A binder for this site on a transcriptional repressor from Halanaerobiaceae faced a chemically mixed surface. Aliphatic and aromatic side chains lay among charged groups and polar loops, so it had to cover nonpolar patches without stranding the polar atoms beside them. All structures and outcomes described here were computed, not measured.

Target sequence: MSNEYEKIINCIEGKGVRLTPQRRAVINVFIENKDQHLTAADIYDLLKVKNRSLGLATIYRTLNLLENKGVVVRRNFDSETSSYEFIINQSEHNHLICKSCGKVIEIPDLLPDNFKEIIFEQEKFHYIAHSTKVYGYCQDCQKELREEKNNNQGVN

Starting binder sequence: SKKRKRVFRQLLREFEKNFHRFLNKLEEEREGGEGGEEQEEEDDEKIDRFLEEKEKEMKRRLDAVDD

Co-folded model of the target and the binder:
């Protein structure tokens, strides 16, 4: 888990976010509450439970920064309050796997945002999690297979 | 107190509504073609001032509830 934490932190820094203690506190709330849509009120309450008093100005300033840098997505459907979702967490469950060399490539979640709702509507199934594995051939192995075919042309 | 918590939640909703309305106004001004790095720094200062002013106002209103 600390390796995953550092991976997330490095990704956020790579997007141009300088991590002050206050910004890190907000980010940690998202990390600890993966896959949840959080309002500013939720973040305020979760920080108070941890005995961390963070002003609303700081929370909203941080959320605005994180949204502008592509770390979170803001949703506001017919509501006076917005909720925020952490974008970075979803990619660790989805892999391309090369059948030839075994290379594993991590990809983002490519399922539609409403996939959970679709599954519930169609199957009445409470959806907790998913992961995606796609099997095929990486670019290098495709190249080797193509070259193998060319070499075999003389064996007709 | 119950009353204080209820008022806090109401004030928070007002705060957030006002903040997003303010951000939309800034975005409309940027679409008017005066964007750039200098405008972005000025907008950041405006955002900071707005948030600090509204948080102080919210605290004053919340403190008045228990009187």
């Amino acid at each position: 888990m600390s390796n995953e934490y550092e991976k997330i932190i490095n990704c956020i820094e790579g997007k141009g976010v300088r991590l002050t203690p206050q910004r890190r506190a907000v980010i940690n709330v998202f990390i600890e509450n993966k896959d949840q849509h959080l309002t500013a009120a939720d973040i305020y309450d979760l920080l108070k439970v941890k005995n961390r008093s963070l002003g609303l100005a700081t929370i909203y300033r941080t959320l605005n920064l994180l949204e502008n840098k592509g770390v979170v997505v803001r949703r506001n459907f017919d509501s006076e309050t917005s909720s925020y979702e952490f974008i970075i967490n979803q990619s660790e469950h989805n892999h391309l796997i090369c059948k030839s060399c075994g290379k594993v490539i991590e990809i983002p979640d490519l399922l539609p945002d409403n996939f959970k709702e679709i599954i519930f509507e169609q199957e009445k199934f409470h959806y907790i999690a998913h992961s995606t594995k796609v099997y095929g051939y990486c670019q290098d192995c495709q190249k080797e297979l193509r070259e193998e075919k060319n070499n075999n042309q003389g064996v007709n | 107190s119950k009353k204080r918590k209820r008022v806090f939640r109401q004030l928070l909703r007002e705060f957030e509504k006002n903040f997003h309305r303010f951000l939309n106004k800034l975005e409309e001004e940027r679409e008017g073609g005066e964007g750039g790095e200098e405008q972005e720094e000025e907008d950041d200062e405006k955002i900071d001032r707005f948030l600090e002013e509204k948080e102080k106002e919210m605290k004053r209103r919340l403190d008045a509830v228990d009187d």

The starting binder met the target with two helices. The first ran past the target's Tyr44, Leu56 and Tyr60 to the loop around Thr81, while the second lay against the target from Gly55 to Arg61. Each step edited the binder and was compared with the incumbent, the best design up to that point.

With the starting design as the baseline, H20F raised predicted affinity for the target. On the binder's first helix, His20 had rested against the target's strand residue Arg74, and Phe20 kept that contact. A less polar ring may have suited the arginine's long aliphatic stem and flat guanidinium group better. The edit was carried forward.

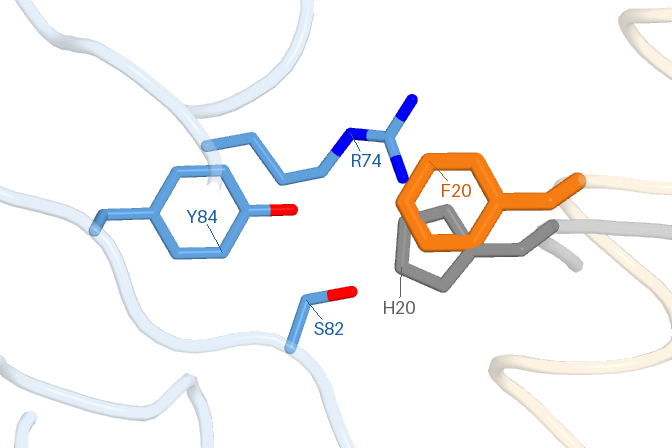
H20F beside the target's Arg74, Ser82 and Tyr84, with the old side chain gray, the new one orange and target residues blue. The close-ups each come from a single predicted structure, whose polar contacts are dashed; only those that persist from model to model count as bonds in the text.

For L51F with E55L, the predicted binding outlook was strongly negative. On the second helix, Leu51 had packed on the target's Ala57, Tyr60 and Arg61, and Glu55 had hydrogen-bonded to the backbone of the target's Leu56 and Ala57. The variant could not be placed reliably. Added bulk at 51 or the loss of hydrogen bonding at 55 could have been responsible.

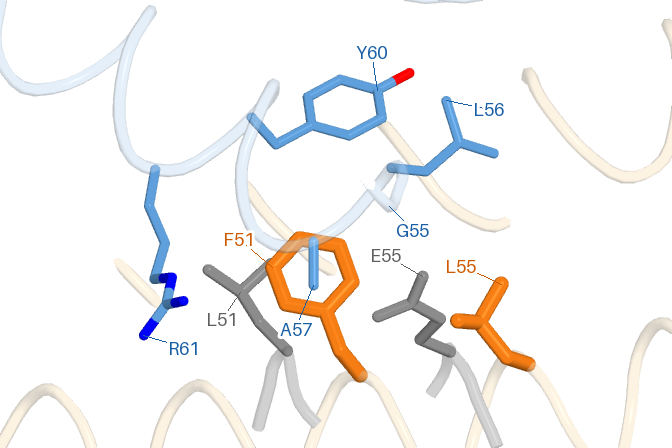
L51F and E55L near the target's Gly55, Leu56, Ala57, Tyr60 and Arg61.

When F15M and E16Q were introduced, the modelled complex was much weaker. Both first-helix residues had touched the target's Tyr60, and Glu16 had hydrogen-bonded to it and to the target's Ser82. No dependable arrangement emerged. The pair removed both a ring and a negative charge, and either loss may have mattered.

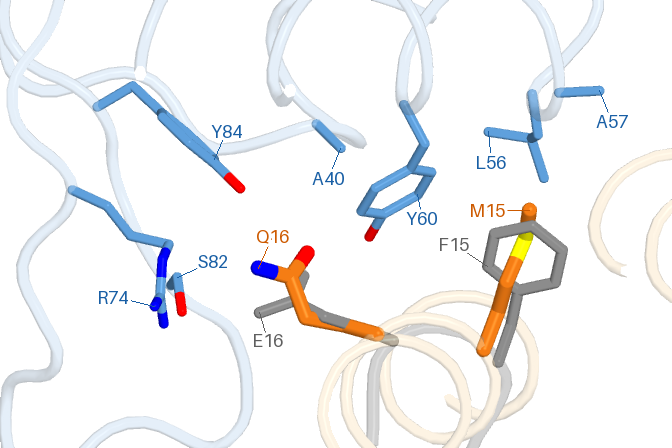
F15M and E16Q overlaid on the incumbent's pose, near the target's Leu56, Tyr60 and Ser82.

The predicted outcome of L23A with D48E was a large loss of binding. The binder's Leu23 had only grazed the target's Asn64, whereas Asp48, on the second helix, had formed a salt bridge with the target's Arg61. The variant's position was uncertain. Glutamate kept the charge but may have reached too far, or alanine may have given the binder's fold less support.

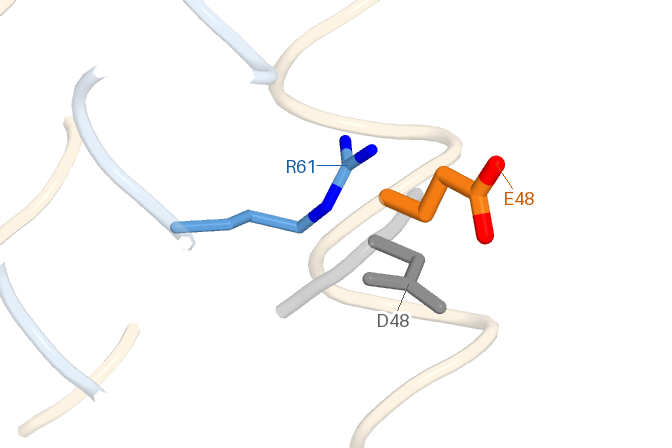
D48E beside the target's Arg61.

Relative to the incumbent, F8W with M58F greatly raised predicted affinity. On the first helix, Trp8 kept the contacts of Phe8 with the target's Tyr44 and Leu56 and also reached Ala41. On the second, Phe58 replaced methionine against the target's Leu56, which the binder's Glu55 stopped packing on. The larger aromatic surfaces probably covered this nonpolar patch more fully, though neither edit could be credited alone. Both were kept.

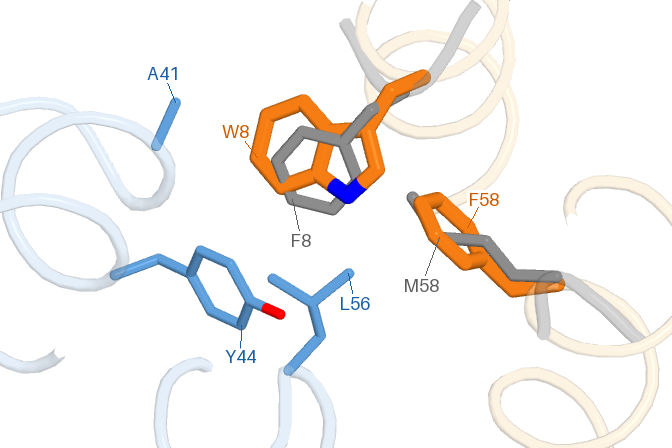
F8W and M58F with the target's Ala41, Tyr44 and Leu56.

F58Q had a strongly negative predicted binding outlook. It replaced the binder ring lying on the target's Leu56 with a polar amide, and no credible pose remained. A leucine side chain offers no hydrogen-bond partner, which suggested that this position needed nonpolar surface.

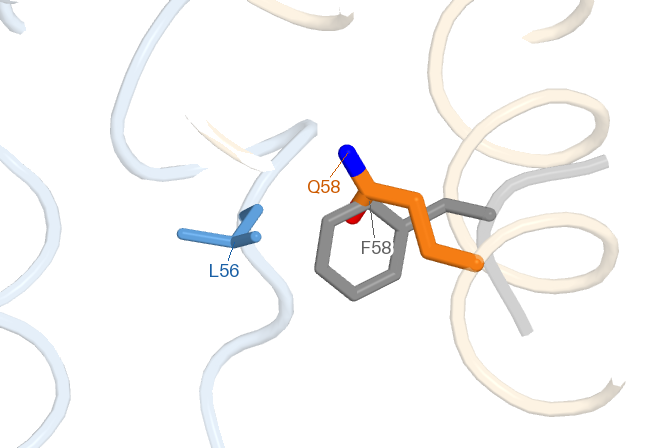
F58Q beside the target's Leu56.

With L51A introduced, the complex was predicted to be far weaker. The binder's Leu51 had lain against the target's Ala57 and Arg61, and the alanine variant had no well-defined placement. A lone methyl group probably left a gap where leucine had filled the space between the chains.

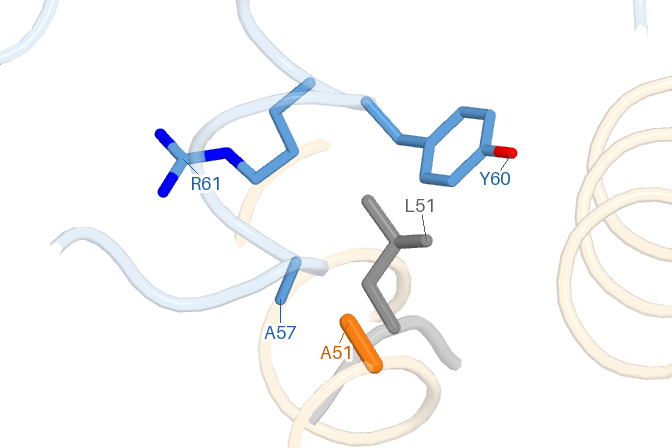
L51A near the target's Ala57, Tyr60 and Arg61.

The computed result of W8L with L23N was a large loss of binding. The binder's Trp8 had spanned the target's Ala41, Tyr44 and Leu56, while Leu23 had just brushed the target's Asn64. No trustworthy complex was obtained. Losing the broad indole was a plausible cause, but the other variant lacking Leu23 had also fared badly.

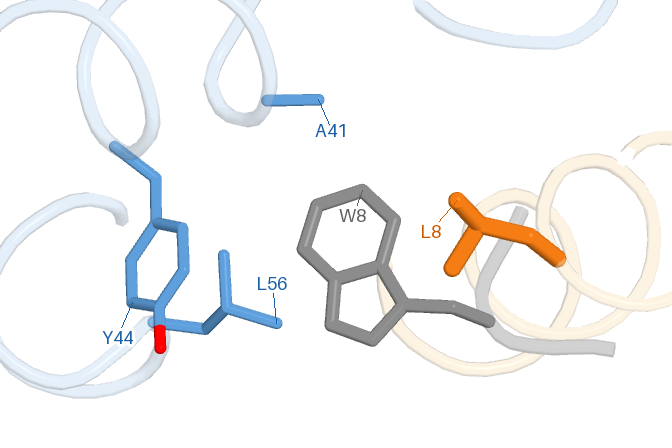
W8L near the target's Ala41, Tyr44 and Leu56.

Against the incumbent, L12Y sharply lowered predicted affinity. Leu12, on the first helix, had nestled among the target's Ala41, Leu56, Tyr60 and Thr81. The variant could not be positioned with confidence, perhaps because so enclosed a space had no room for a longer, rigid ring and its hydroxyl.

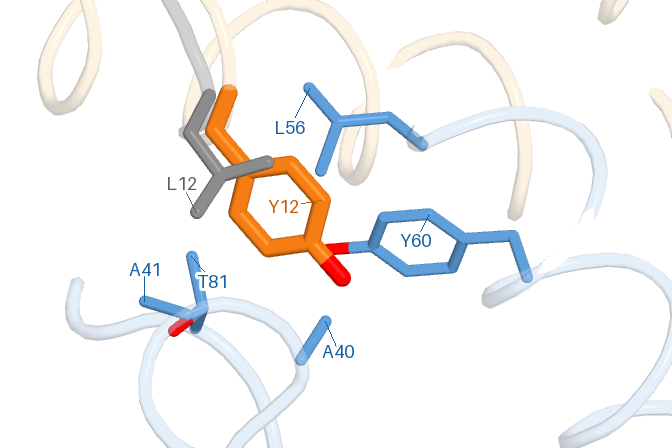
L12Y overlaid on the incumbent's pose, among the target's Ala41, Leu56, Tyr60 and Thr81.

The modelled binding outlook for E55I was strongly negative. The binder's Glu55 had hydrogen-bonded to the backbone of the target's Leu56 and Ala57, where a helix begins, and the variant found no reliable pose. Helix starts expose backbone NH groups that a carboxylate can cap. Neither isoleucine nor the earlier leucine could do that, which may explain both results.

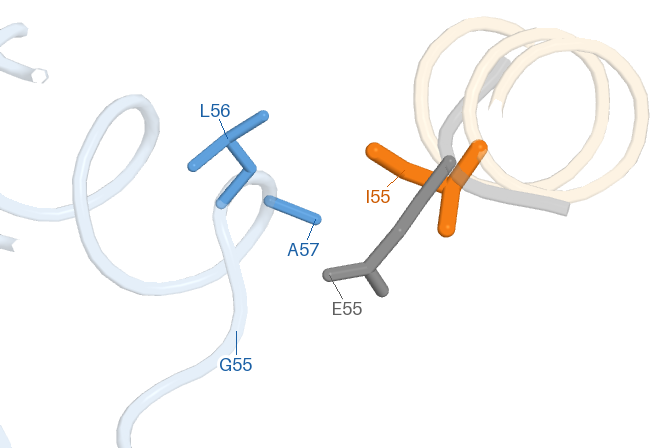
E55I beside the target's Gly55, Leu56 and Ala57.

When F15V and L51D were introduced, the predicted complex was much weaker, and its geometry was uncertain. Valine probably fell short of the target's Tyr60, which the binder's Phe15 had touched. Aspartate put a charge where Leu51 had packed on the target's Ala57 and Arg61, a likely cost despite the neighbouring arginine.

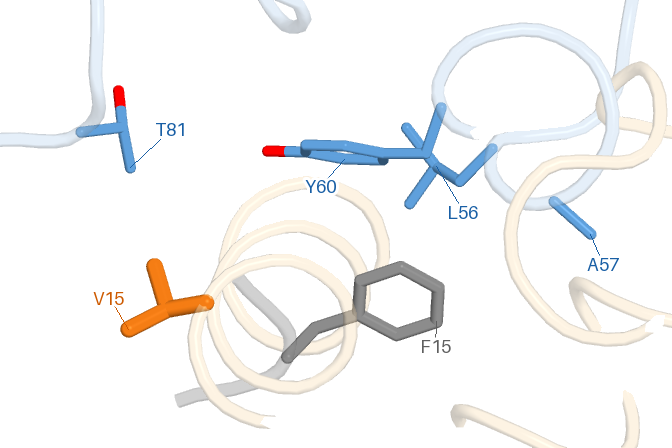
F15V overlaid on the incumbent's pose, near the target's Leu56, Ala57 and Tyr60.

The expected outcome of L51I was a large loss of binding. Isoleucine matched the size and nonpolar character of the binder's Leu51, yet no convincing fit against the target's Ala57 and Arg61 was found. It branches closer to the backbone and suits helices less well. Together with the other replacements at 51, this suggested that leucine's particular shape mattered.

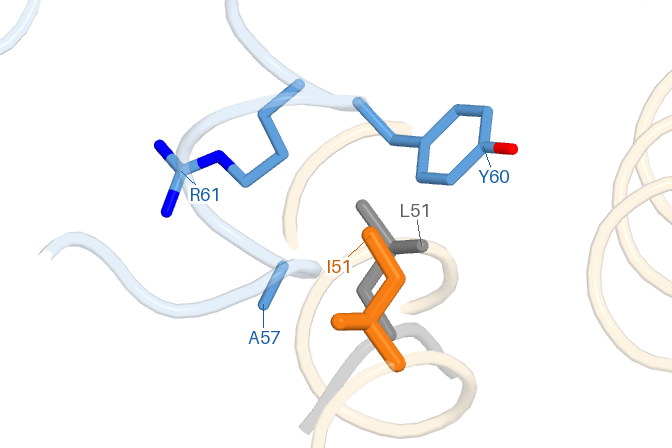
L51I near the target's Ala57, Tyr60 and Arg61.

With the incumbent as the baseline, E16D with F58M greatly lowered predicted affinity. Asp16 still hydrogen-bonded to the target's Tyr60 and the Ser82 backbone, but lost glutamate's other contacts with Ser82. Met58 still touched the target's Leu56. Elsewhere, the binder's Trp8 left the target's Ala41 and Leu12 left the target's Tyr60, which the binder's Leu51 now reached. The shorter acid, the missing ring or both may have shifted the fit.

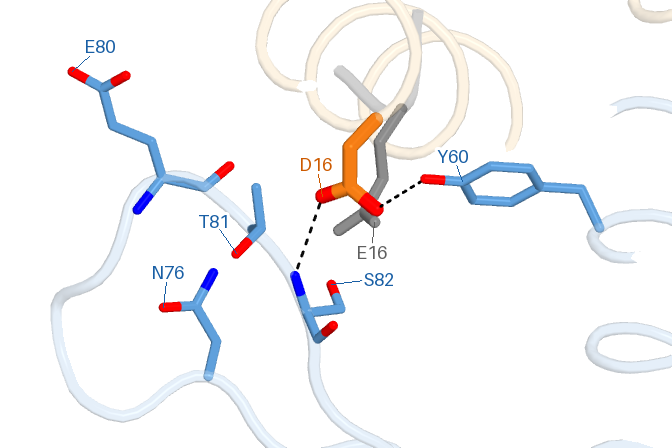
E16D near the target's Tyr60, Thr81 and Ser82.

For E16S with F19L, the computed binding outlook was strongly negative. The binder's Glu16 had linked the target's Tyr60 and Ser82, and Phe19, a turn further along, had packed on the target's Tyr60 and Asn64. The variant's placement was unreliable. Serine lacked both the reach and the charge of glutamate, although leucine's smaller surface may also have contributed.

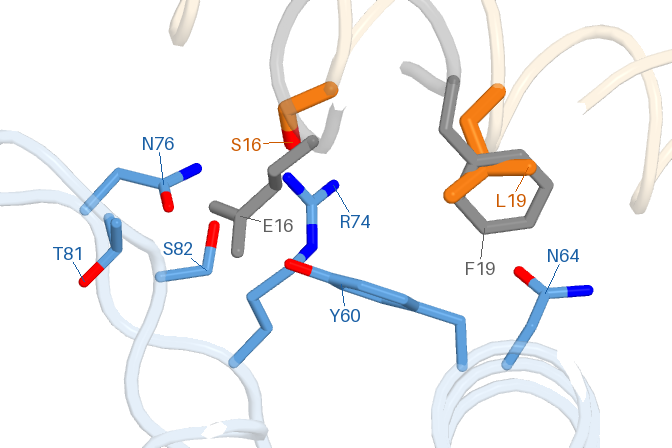
E16S and F19L near the target's Tyr60, Asn64, Thr81 and Ser82.

When K5R and E27Q were introduced on the first helix, the modelled complex was tighter. Lys5 had made no consistent contact, whereas Arg5 formed a salt bridge with the target's Asp45. Position 27 stayed clear of the target before and after. The new bridge was the likelier explanation, though it was not tested alone. Both edits joined the incumbent.

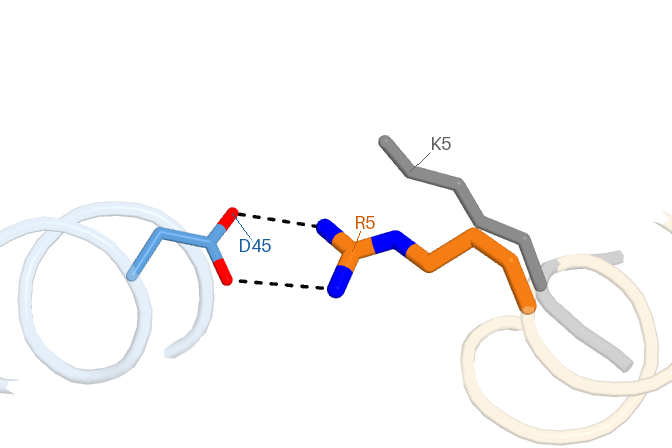
K5R beside the target's Asp45.

The predicted outcome of F19L with E52D was a large loss of binding. Leu19 kept the contact with the target's Tyr60 but lost the one with Asn64, and the binder's Phe15 came away from the target's Leu56. On the second helix, Asp52 gained a salt bridge with the target's Arg61 that Glu52 had lacked. Any benefit from that bridge was apparently outweighed, possibly by the thinner packing.

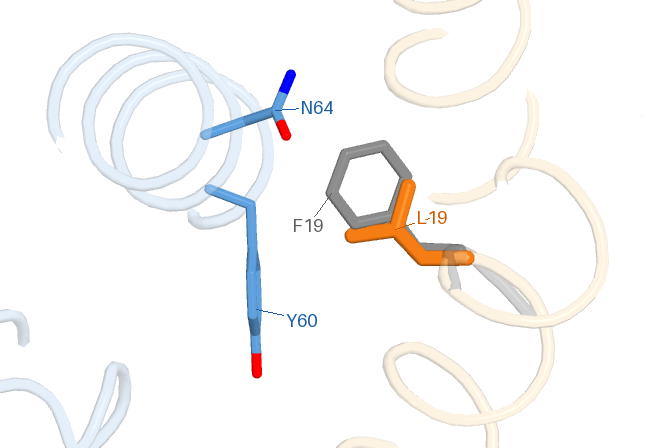
F19L near the target's Tyr60 and Asn64.

Compared with the incumbent, E28A left predicted affinity about at baseline. Neither glutamate nor alanine at this first-helix position made a lasting contact with the target, so the charge presumably contributed little. The edit was not kept.

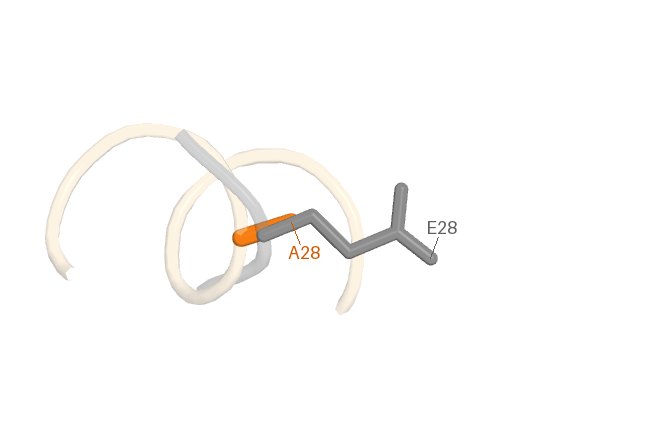
E28A, with no target residue close enough to be drawn.

The predicted binding outlook for R9L with E40D was roughly neutral. The binder's Arg9 had paired with the target's Asp45 in the starting design but had no stable contact in the incumbent, and Leu9 only skimmed the target's Ala41. Position 40, on the second helix, made no steady contact in either form. Little changed at the interface, and neither edit was kept.

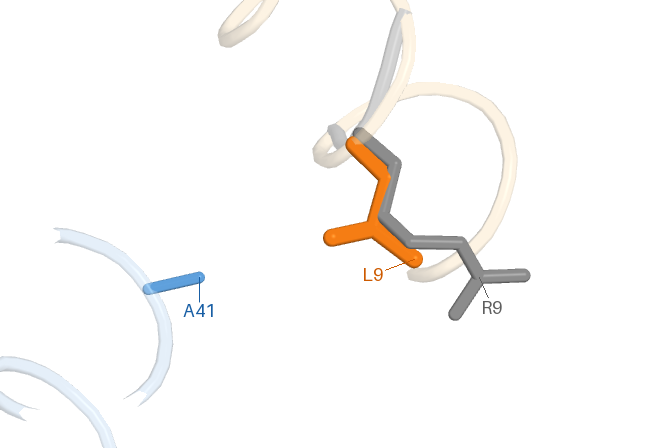
R9L beside the target's Ala41.

The best design overall carried K5R, F8W, H20F, E27Q and M58F. Its interface was modelled with confidence, and it was predicted to bind far better than the starting design.

Final binder sequence: SKKRRRVWRQLLREFEKNFFRFLNKLQEEREGGEGGEEQEEEDDEKIDRFLEEKEKEFKRRLDAVDD

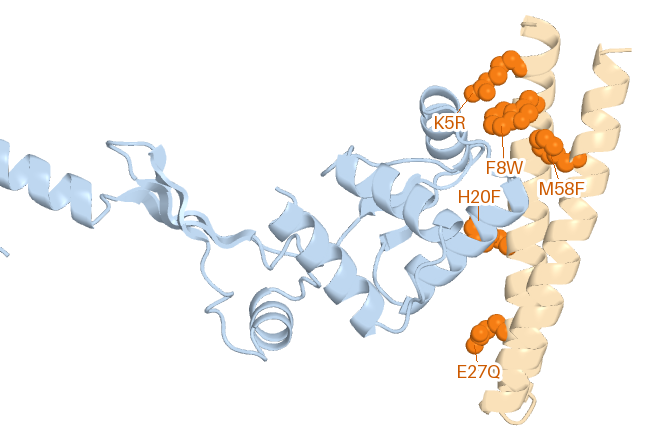
The final complex, with the target pale blue, the binder pale orange and side chains that differ from the start as orange spheres.

For this target, the predictions favored a closely fitted nonpolar face. Binder positions 8 and 58 did best together as large aromatics, with tryptophan on the target's Ala41 and Tyr44 and phenylalanine on its Leu56. Leucine was preferred at 12 and 51, and phenylalanine at 20 against the target's Arg74. Phenylalanines at 15 and 19 flanked the target's Tyr60, though they were only ever changed alongside other positions.

The favored polar anchors were the binder's Glu55 on the backbone of the target's Leu56 and Ala57 and, on the evidence of paired edits, Glu16 between the target's Tyr60 and Ser82, Asp48 on its Arg61 and Arg5 on its Asp45. The predictions argued against a bulky ring at 12, a polar amide at 58, a nonpolar residue at 55 and even a similar-sized substitute at 51. Binder positions 9, 28 and 40 tolerated the edits tried but offered no predicted gain.